The target is a DUF222 domain-containing protein from Hyphomicrobiales.

Target sequence: MSGTPTGIKLTIAGPDSETSHRAHLALADELAEMADRDGRVSAEHRERARLNCLARHVLRWDIIEDGRPVPFSHANVLRLLKVQWVQQQIDAFAADRSAHRVA

Starting nanobody, numbered sequentially along the chain and not by an antibody scheme: QVQLQESGGGLVQAGGSLRLSCAASGSTSSINAMGWYRQAPGKEREFVAAINTGGSTLYRDSVKGRFTISRDNAKNTVYLQMNSLKPEDTAVYYCAAASRSRGILDFYWGQGTQVTVSS

The two are predicted to dock like this:
């Protein structure tokens, strides 16, 4: 994997948004679907569902890698979330009501 | 735009210390967090440390206790004090910044500075 993006701009849904509400409903559905017959969900599946939920908070992006735009997609958002600090900043921002208030 | 410039890398023997600096310039008023990543040859980039404007810090477990991140808010500069260096710390160290505005999160990266720890 070669390129380092020169900048990453993300539009993030806030905690009171319809997007966040739907993302959390999807999380509940995914956990229910992933459960085995005993009602257990593996740690790996729980983490995947959590990351899917977080990824749904990213509404759009503007990312250039090696001089070319990176397509906005759920899969590419999940790839970005593998970068731990980026994941933590997105998670904190998605929970920050003050950053999403309408003036 | 925000530009980041790292400095302070070099060659040091195991057990030694280095201090990295990263200066931010440009539209710096909305920067709310800065940090460091590193990448060794043939490996994926990994998080090292971060600090927000309020002074809260976060460290990768393998560097906790050896590395200290600090920030001079007036200069928009972060420092990484690296003590008790090990050969496994050898990497290019990249400065990163997160900037927040209404609904928008921007990340910026520097060019990197080489740190080489010989045994």
């Amino acid at each position: 994997m070669s390129g380092t993006p020169t900048g990453i701009k993300l539009t993030i849904a806030g905690p009171d948004s319809e997007t966040s509400h739907r993302a959390h409903l999807a999380l509940a559905d995914e956990l229910a679907e992933m459960a085995d017959r005993d009602g257990r969900v593996s740690a790996e599946h729980r983490e995947r569902a959590r990351l899917n939920c977080l990824a749904r908070h990213v509404l759009r992006w503007d990312i250039i890698e090696d001089g070319r735009p990176v397509p906005f997609s759920h899969a590419n958002v999940l790839r970005l979330l593998k970068v731990q600090w980026v994941q933590q900043q997105i998670d904190a921002f998605a929970a920050d009501r003050s950053a999403h208030r309408v003036a | 735009q925000v530009q980041l410039q790292e400095s302070g890398g070099g060659l040091v023997q195991a057990g030694g210390s280095l201090r990295l600096s990263c200066a931010a310039s440009g539209s710096t008023s909305s920067i709310n967090a800065m940090g460091w990543y590193r990448q060794a040859p043939g490996k994926e980039r990994e998080f090292v440390a971060a600090i927000n404007t309020g002074g809260s810090t976060l460290y990768r477990d393998s560097v906790k206790g050896r590395f200290t991140i600090s920030r001079d808010n007036a200069k928009n500069t972060v420092y990484l004090q690296m003590n008790s260096l090990k050969p496994e710390d050898t990497a290019v160290y990249y400065c990163a910044a997160a900037s927040r505005s209404r609904g928008i999160l921007d990340f910026y990266w520097g060019q990197g500075t080489q740190v080489t720890v010989s045994s």

Structures and outcomes here are computed, not measured, so every verdict on binding rests on a predicted interface.

The first trial makes three mutations in the binder's CDR3 loop: A to F at position 97, A to L at position 98 and F to V at position 107. The combination is predicted to be deleterious. In the starting design, the binder's A97 only grazes the target's W85, while A98 rests against W85 and Q89 on a target helix. The binder's F107 bridges that helix and a target strand, touching W85, V86 and Q89 on one side and I8 and L10 on the other.

The variant cannot be placed reliably, so its contacts are unknown. Valine may be too short for the bridge, or the larger residues at 97 and 98 may fit poorly. The starting design remains the running best.

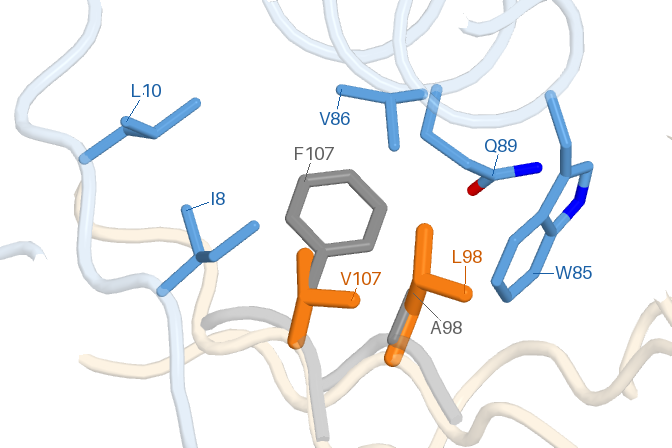
F to V at 107 and A to L at 98, overlaid on the earlier pose, with old side chains in gray, new ones in orange and target residues I8, L10, W85, V86 and Q89 in blue. Each close-up shows one of several predicted models, with close polar atoms joined by dashes; the text follows the consensus of the predictions, so the two can differ.

The second trial changes D to W at position 106 and F to W at position 107. Predicted affinity is about the same. The binder's W106 lies against the target's K9, as the aspartate did. W107 keeps the backbone hydrogen bond to the target's I8 and most of the old packing, but no longer touches the target's L10. Elsewhere, binder L58 gains contact with target Q84, and binder A98 loses contact with target W85. The extra aromatic surface seems to bring no net return, and neither mutation is kept.

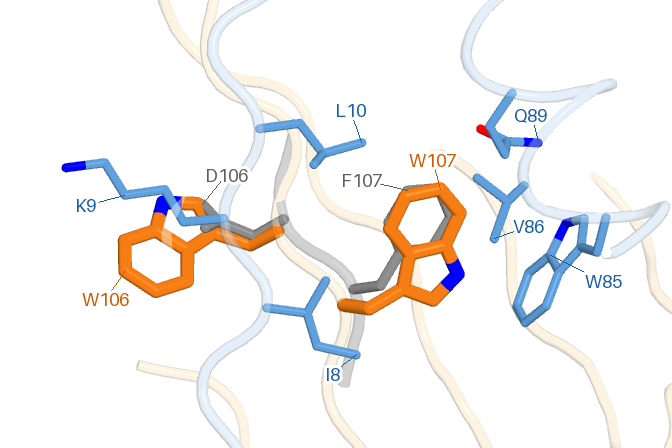
F to W at 107 and D to W at 106, with the target's I8, K9, L10, W85, V86 and Q89.

Next come G to R at position 103 and L to K at position 105, both in CDR3. Predicted affinity is lower. The binder's G103 normally makes backbone hydrogen bonds with the target's I12 and A99. L105 pairs its backbone with the target's L10 and sets its side chain among the target's L10, Q89, I90 and F93.

No dependable pose emerges for the variant. Arginine could crowd a place where backbones approach closely, and lysine would bring a charge into mostly oily surroundings, but the trial cannot separate these effects. Both mutations are dropped.

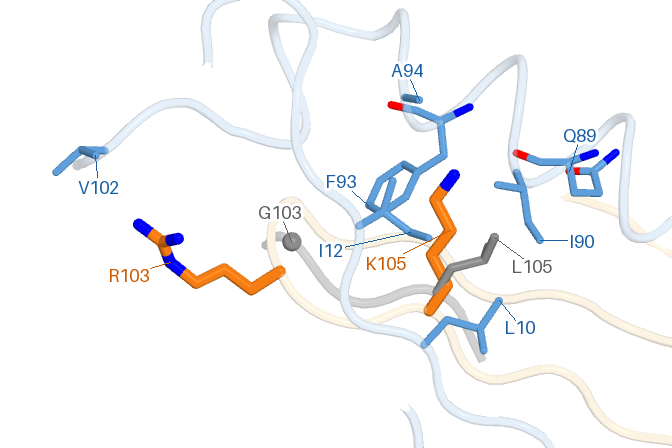
L to K at 105 and G to R at 103, overlaid on the earlier pose among target residues including L10, I12, I90 and F93.

The fourth trial makes a single mutation, F to L at position 107. It is predicted to be beneficial, and the variant becomes the running best. Leucine preserves the backbone hydrogen bond to the target's I8 and still touches the target's I8, W85, V86 and Q89. It gives up the target's L10, and the binder's framework residue Y37 loses its packing against the target's V83 and W85.

Those losses do not explain the gain. One possibility is that a smaller, more flexible hydrophobic side chain settles between strand and helix more easily than a flat ring. L107 is carried forward.

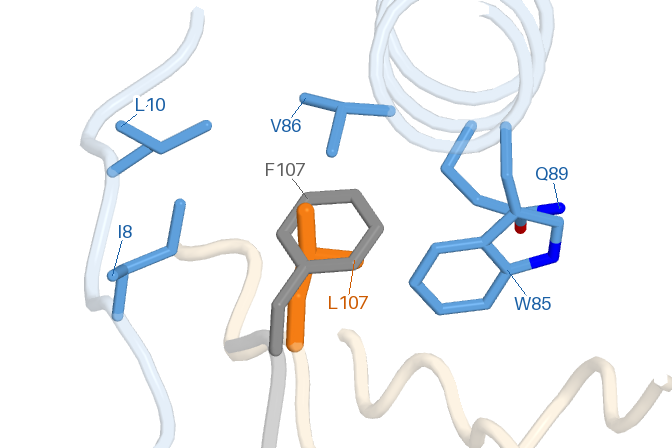
F to L at 107, with the target's I8, L10, W85, V86 and Q89.

The fifth trial combines N to E at position 32 in CDR1 with I to R at position 104 and L to I at position 105. Predicted affinity is far lower than for the running best. Before the change, the binder's N32 has no steady partner, I104 leans on the target's K9, and L105 sits among the target's L10, I12, Q89, I90 and F93.

The new pose is too uncertain to read. Arginine beside the target's lysine could be repelled, and isoleucine, which branches closer to the backbone than leucine, could fit the site badly. Neither idea is tested alone, and the set is discarded.

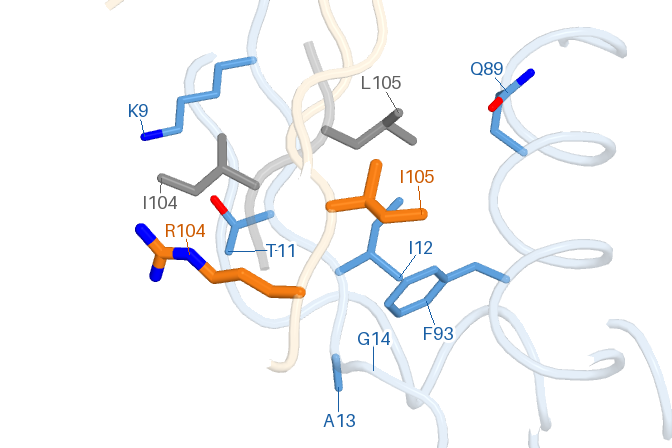
L to I at 105 and I to R at 104, with target residues including K9, T11, I12, Q89 and F93.

The sixth trial changes A to G at position 98, which is predicted to be deleterious. In the running best, this binder alanine touches the target's Q89, whereas the glycine variant has no trustworthy placement. Glycine removes the methyl group and gives the backbone more freedom, so the cost may come from lost packing, a looser CDR3 or both. The running best keeps its alanine.

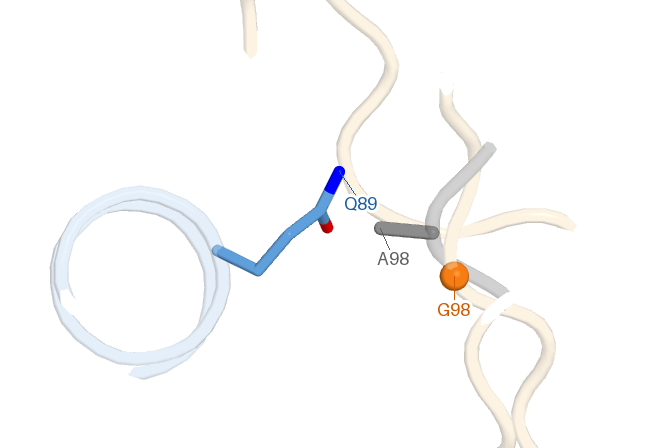
A to G at 98, beside the target's Q89.

In the seventh trial, the only mutation is L to S at position 105. Predicted affinity falls sharply. The leucine reaches from L10 and I12 on the target's strand to Q89, I90 and F93 on its helix, and with serine the complex is no longer modelled with confidence. Serine could in principle make the same backbone hydrogen bond to the target's L10, which suggests that the hydrophobic side chain is needed to hold this stretch in place. Leucine stays.

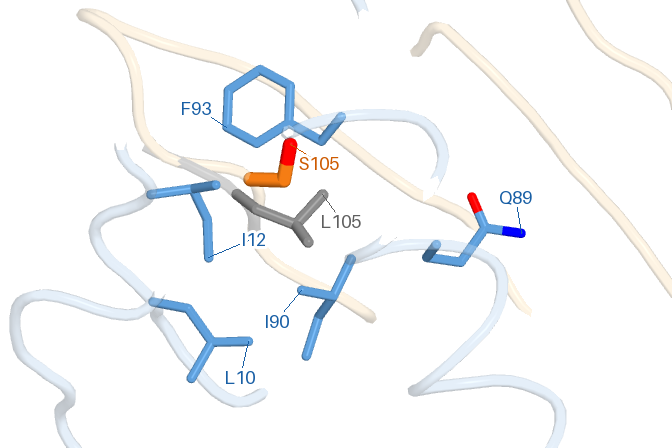
L to S at 105, overlaid on the earlier pose with the target's L10, I12, Q89, I90 and F93.

The eighth trial changes D to Q at position 106 and is predicted to be neutral. In the running best, the binder's D106 both lies against the target's K9 and forms a salt bridge with it. Glutamine keeps the contact without the charge pairing, while the binder's R100 gains a hydrogen bond to the target's Q89. The new bond may offset the loss, or the salt bridge may be worth little, as is common where water competes for the charges. The mutation is not kept.

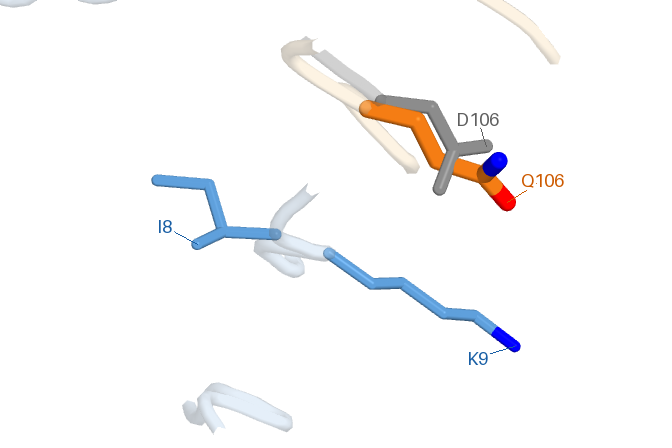
D to Q at 106, with the target's I8 and K9.

The ninth trial pairs I to F at position 104 with D to Y at position 106. Predicted affinity is essentially unchanged. The binder's F104 touches the target's T11 as well as K9, and Y106 stays against K9 without a salt bridge. Side chains alternate sides along an extended strand, so 104 and 106 probably face away from the groove that 105 and 107 occupy. That would explain why larger rings are accepted but unrewarded. The running best stands.

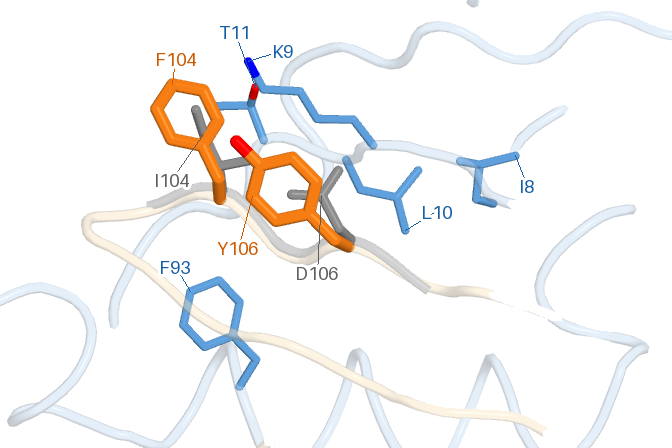
I to F at 104 and D to Y at 106, with the target's I8, K9, L10, T11 and F93.

The tenth trial tries I to T at position 104 and D to S at position 106. This pair is also predicted to be neutral. The binder's T104 still meets the target's K9, S106 only brushes the target's I8 and K9, and binder L105 loses its packing against target L10. Small polar residues thus do about as well here as aromatic ones, which supports the idea that these side chains carry little of the interface. The variant is set aside.

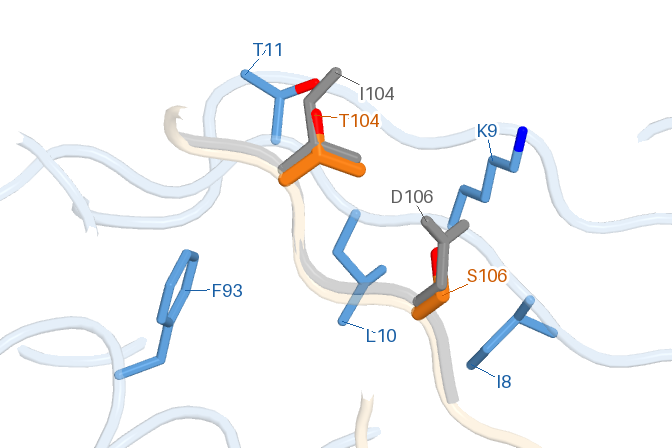
I to T at 104 and D to S at 106, with the target's I8, K9, L10, T11 and F93.

The eleventh trial changes L to Y at position 105. It is predicted to be strongly deleterious. The leucine fits among the target's L10, I12, Q89, I90 and F93, but the tyrosine variant finds no convincing pose. A long, rigid ring with a polar tip is probably more than this site can hold. Together with the serine result, this suggests a pocket that is selective about both size and polarity. L105 is retained.

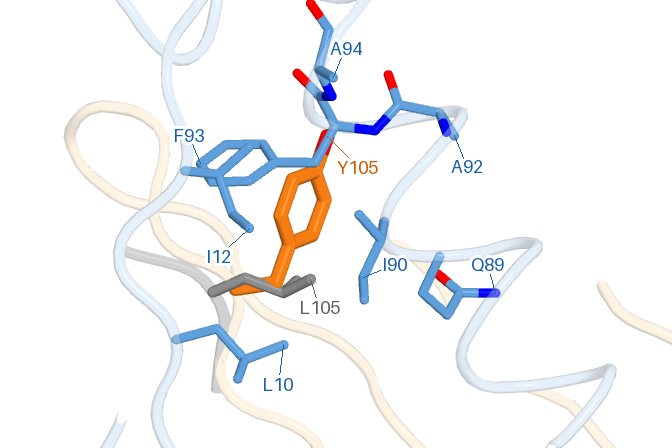
L to Y at 105, overlaid on the earlier pose among target residues including L10, I12, Q89, I90 and F93.

The twelfth trial joins N to S at position 52, in CDR2, with A to G at position 98. Predicted affinity is much lower, and neither mutation is kept. The binder's N52 has no consistent target contact in the running best, A98 touches the target's Q89, and the variant's placement is uncertain. Glycine alone was already unfavorable. The larger drop hints that serine at 52 adds a cost, though the contacts do not show why.

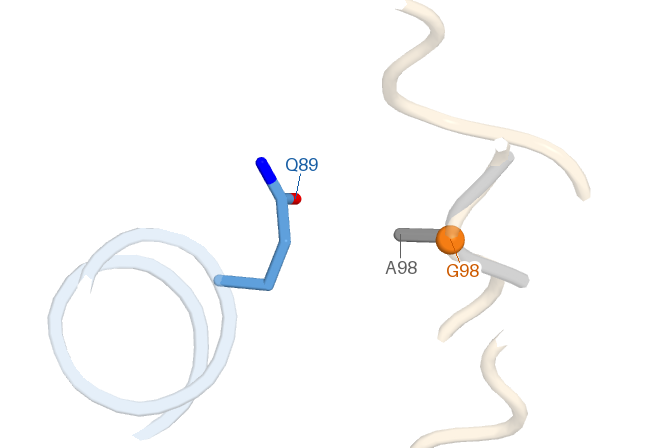
A to G at 98, overlaid on the earlier pose beside the target's Q89.

The thirteenth trial joins A to F at position 98 with I to T at position 104. Predicted affinity is far higher, and both mutations enter the running best. Where alanine touched only the target's Q89, the binder's F98 spreads across W85, V86 and Q89. T104 lies against the target's K9, as isoleucine did.

The surrounding contacts shift too. Binder N32 gains a hydrogen bond to target Q89, binder A33 meets target W85, and binder Y37 regains target V83. Meanwhile, L105 loses its packing with the target's L10, and L107 with the target's V86 and Q89. A plausible reading is that the new ring covers the helix more fully and takes over some of L107's role. Threonine at 104 was earlier part of a neutral pair, which fits that reading, but F98 is not tested alone.

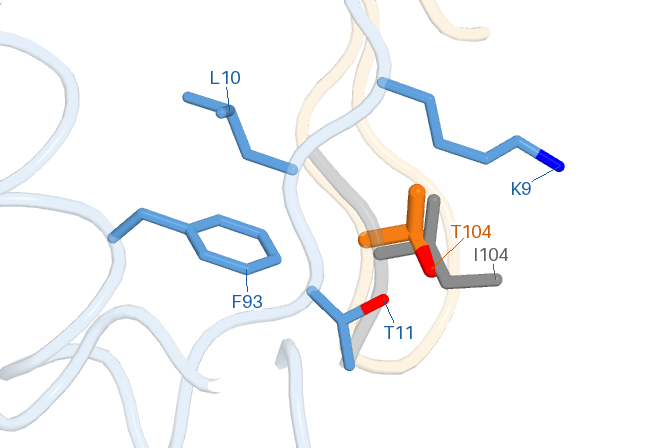
I to T at 104, with the target's K9, L10, T11 and F93.

The fourteenth trial makes three mutations: A to S at position 33, S to A at position 99 and T to E at position 104. Together they are predicted to be beneficial, and all are carried forward. In CDR1, S33 keeps alanine's contact with the target's W85 and adds a hydrogen bond to it. Position 99 has no steady target contact before or after. E104 trades threonine's packing against the target's K9 for glancing contact with K9, L10, T11 and F93.

Elsewhere, binder N52 gains a hydrogen bond to target Q89, while the binder's F47 and L107 pick up the target's V83 and W85, respectively. The binder's Y37, R102 and W109 lose their respective contacts with the target's V83, V102 and I8. The new hydrogen bonds around the helix could account for the gain, but no single mutation can be credited.

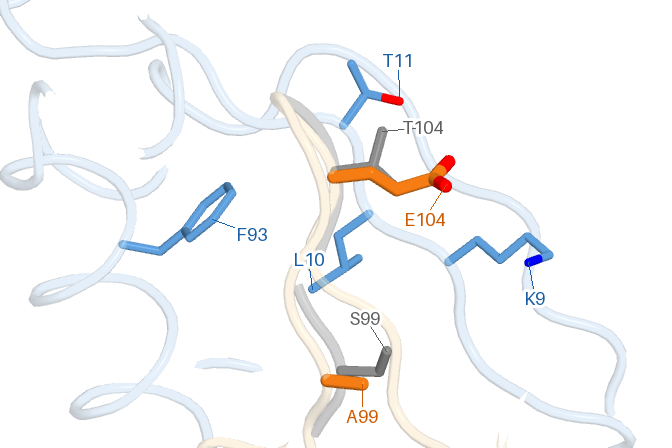
T to E at 104 and S to A at 99, with the target's K9, L10, T11 and F93.

The fifteenth trial changes N to D at position 52. The predicted effect is neutral. The binder's asparagine hydrogen-bonds to the target's Q89, whereas aspartate, similar in shape but charged, makes no lasting target contact. That bond therefore appears dispensable in this design. The running best keeps N52.

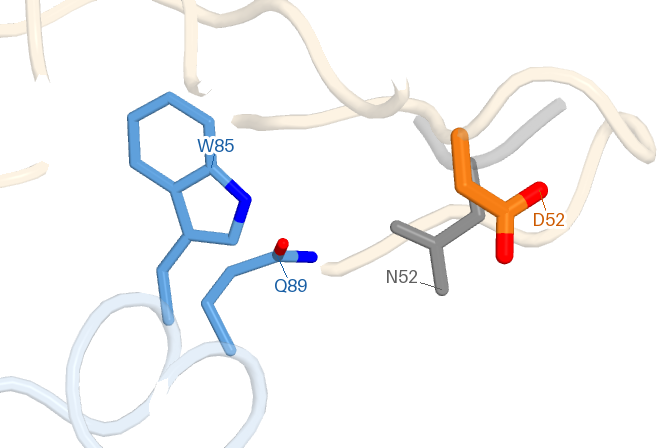
N to D at 52, with the target's W85 and Q89.

The sixteenth trial changes E to G at position 104, L to S at position 105 and L to G at position 107. Predicted affinity drops steeply. The binder's E104 only skims the target, but L105 nestles against the target's I12, Q89, I90 and F93, and L107 against its I8 and W85. The variant has no reliable pose. Serine at 105 was very costly by itself in an earlier design, and the glycines probably remove further packing and loosen the loop. None of these mutations is kept.

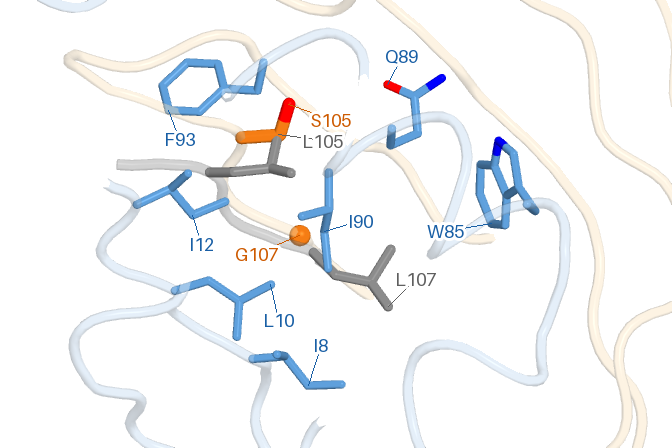
L to S at 105 and L to G at 107, overlaid on the earlier pose with the target's I8, L10, I12, W85, Q89, I90 and F93.

The overall best is the design from the fourteenth trial. It differs from the start by A to S at position 33, A to F at position 98, S to A at position 99, I to E at position 104 and F to L at position 107. Its predicted affinity is far higher than the starting design's, and its interface is modelled with moderate confidence.

Final sequence: QVQLQESGGGLVQAGGSLRLSCAASGSTSSINSMGWYRQAPGKEREFVAAINTGGSTLYRDSVKGRFTISRDNAKNTVYLQMNSLKPEDTAVYYCAAFARSRGELDLYWGQGTQVTVSS

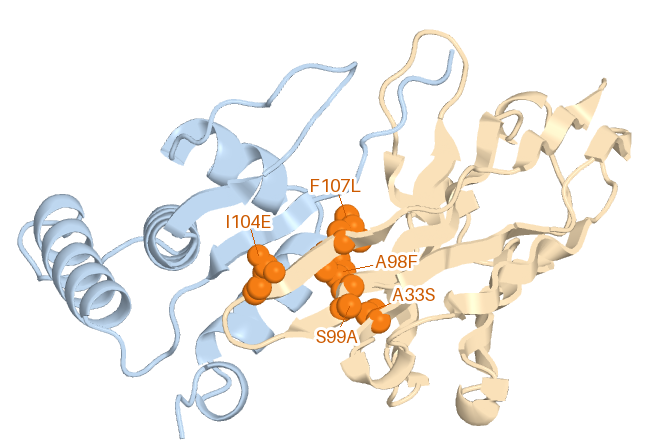
The whole final complex, with the target in pale blue, the binder in pale orange and the side chains that differ from the start as orange spheres.

Against this target, the predictions favor a CDR3 that runs along the target's strand and turns hydrophobic side chains toward the neighboring helix. The backbones of binder positions 103, 105 and 107 pair with the target's I12, L10 and I8. Leucine is favored at 105, where every replacement tried, alone or in combination, lowers predicted affinity. At 107, leucine is preferred to phenylalanine.

On the helix, the predictions favor covering the target's W85 and Q89. The best design does this with phenylalanine at 98, the framework aromatics Y37 and F47 against the tryptophan, and small polar residues at 32 and 33 for hydrogen bonds. Binder positions 104 and 106, near the target's K9, accept aromatic, small polar and acidic side chains.

The clearest things to avoid are serine or tyrosine at 105 and glycine at 98. Arginine at 103, leucine at 98 and valine or glycine at 107 also deserve caution, although they appear only alongside other mutations in variants predicted to be deleterious.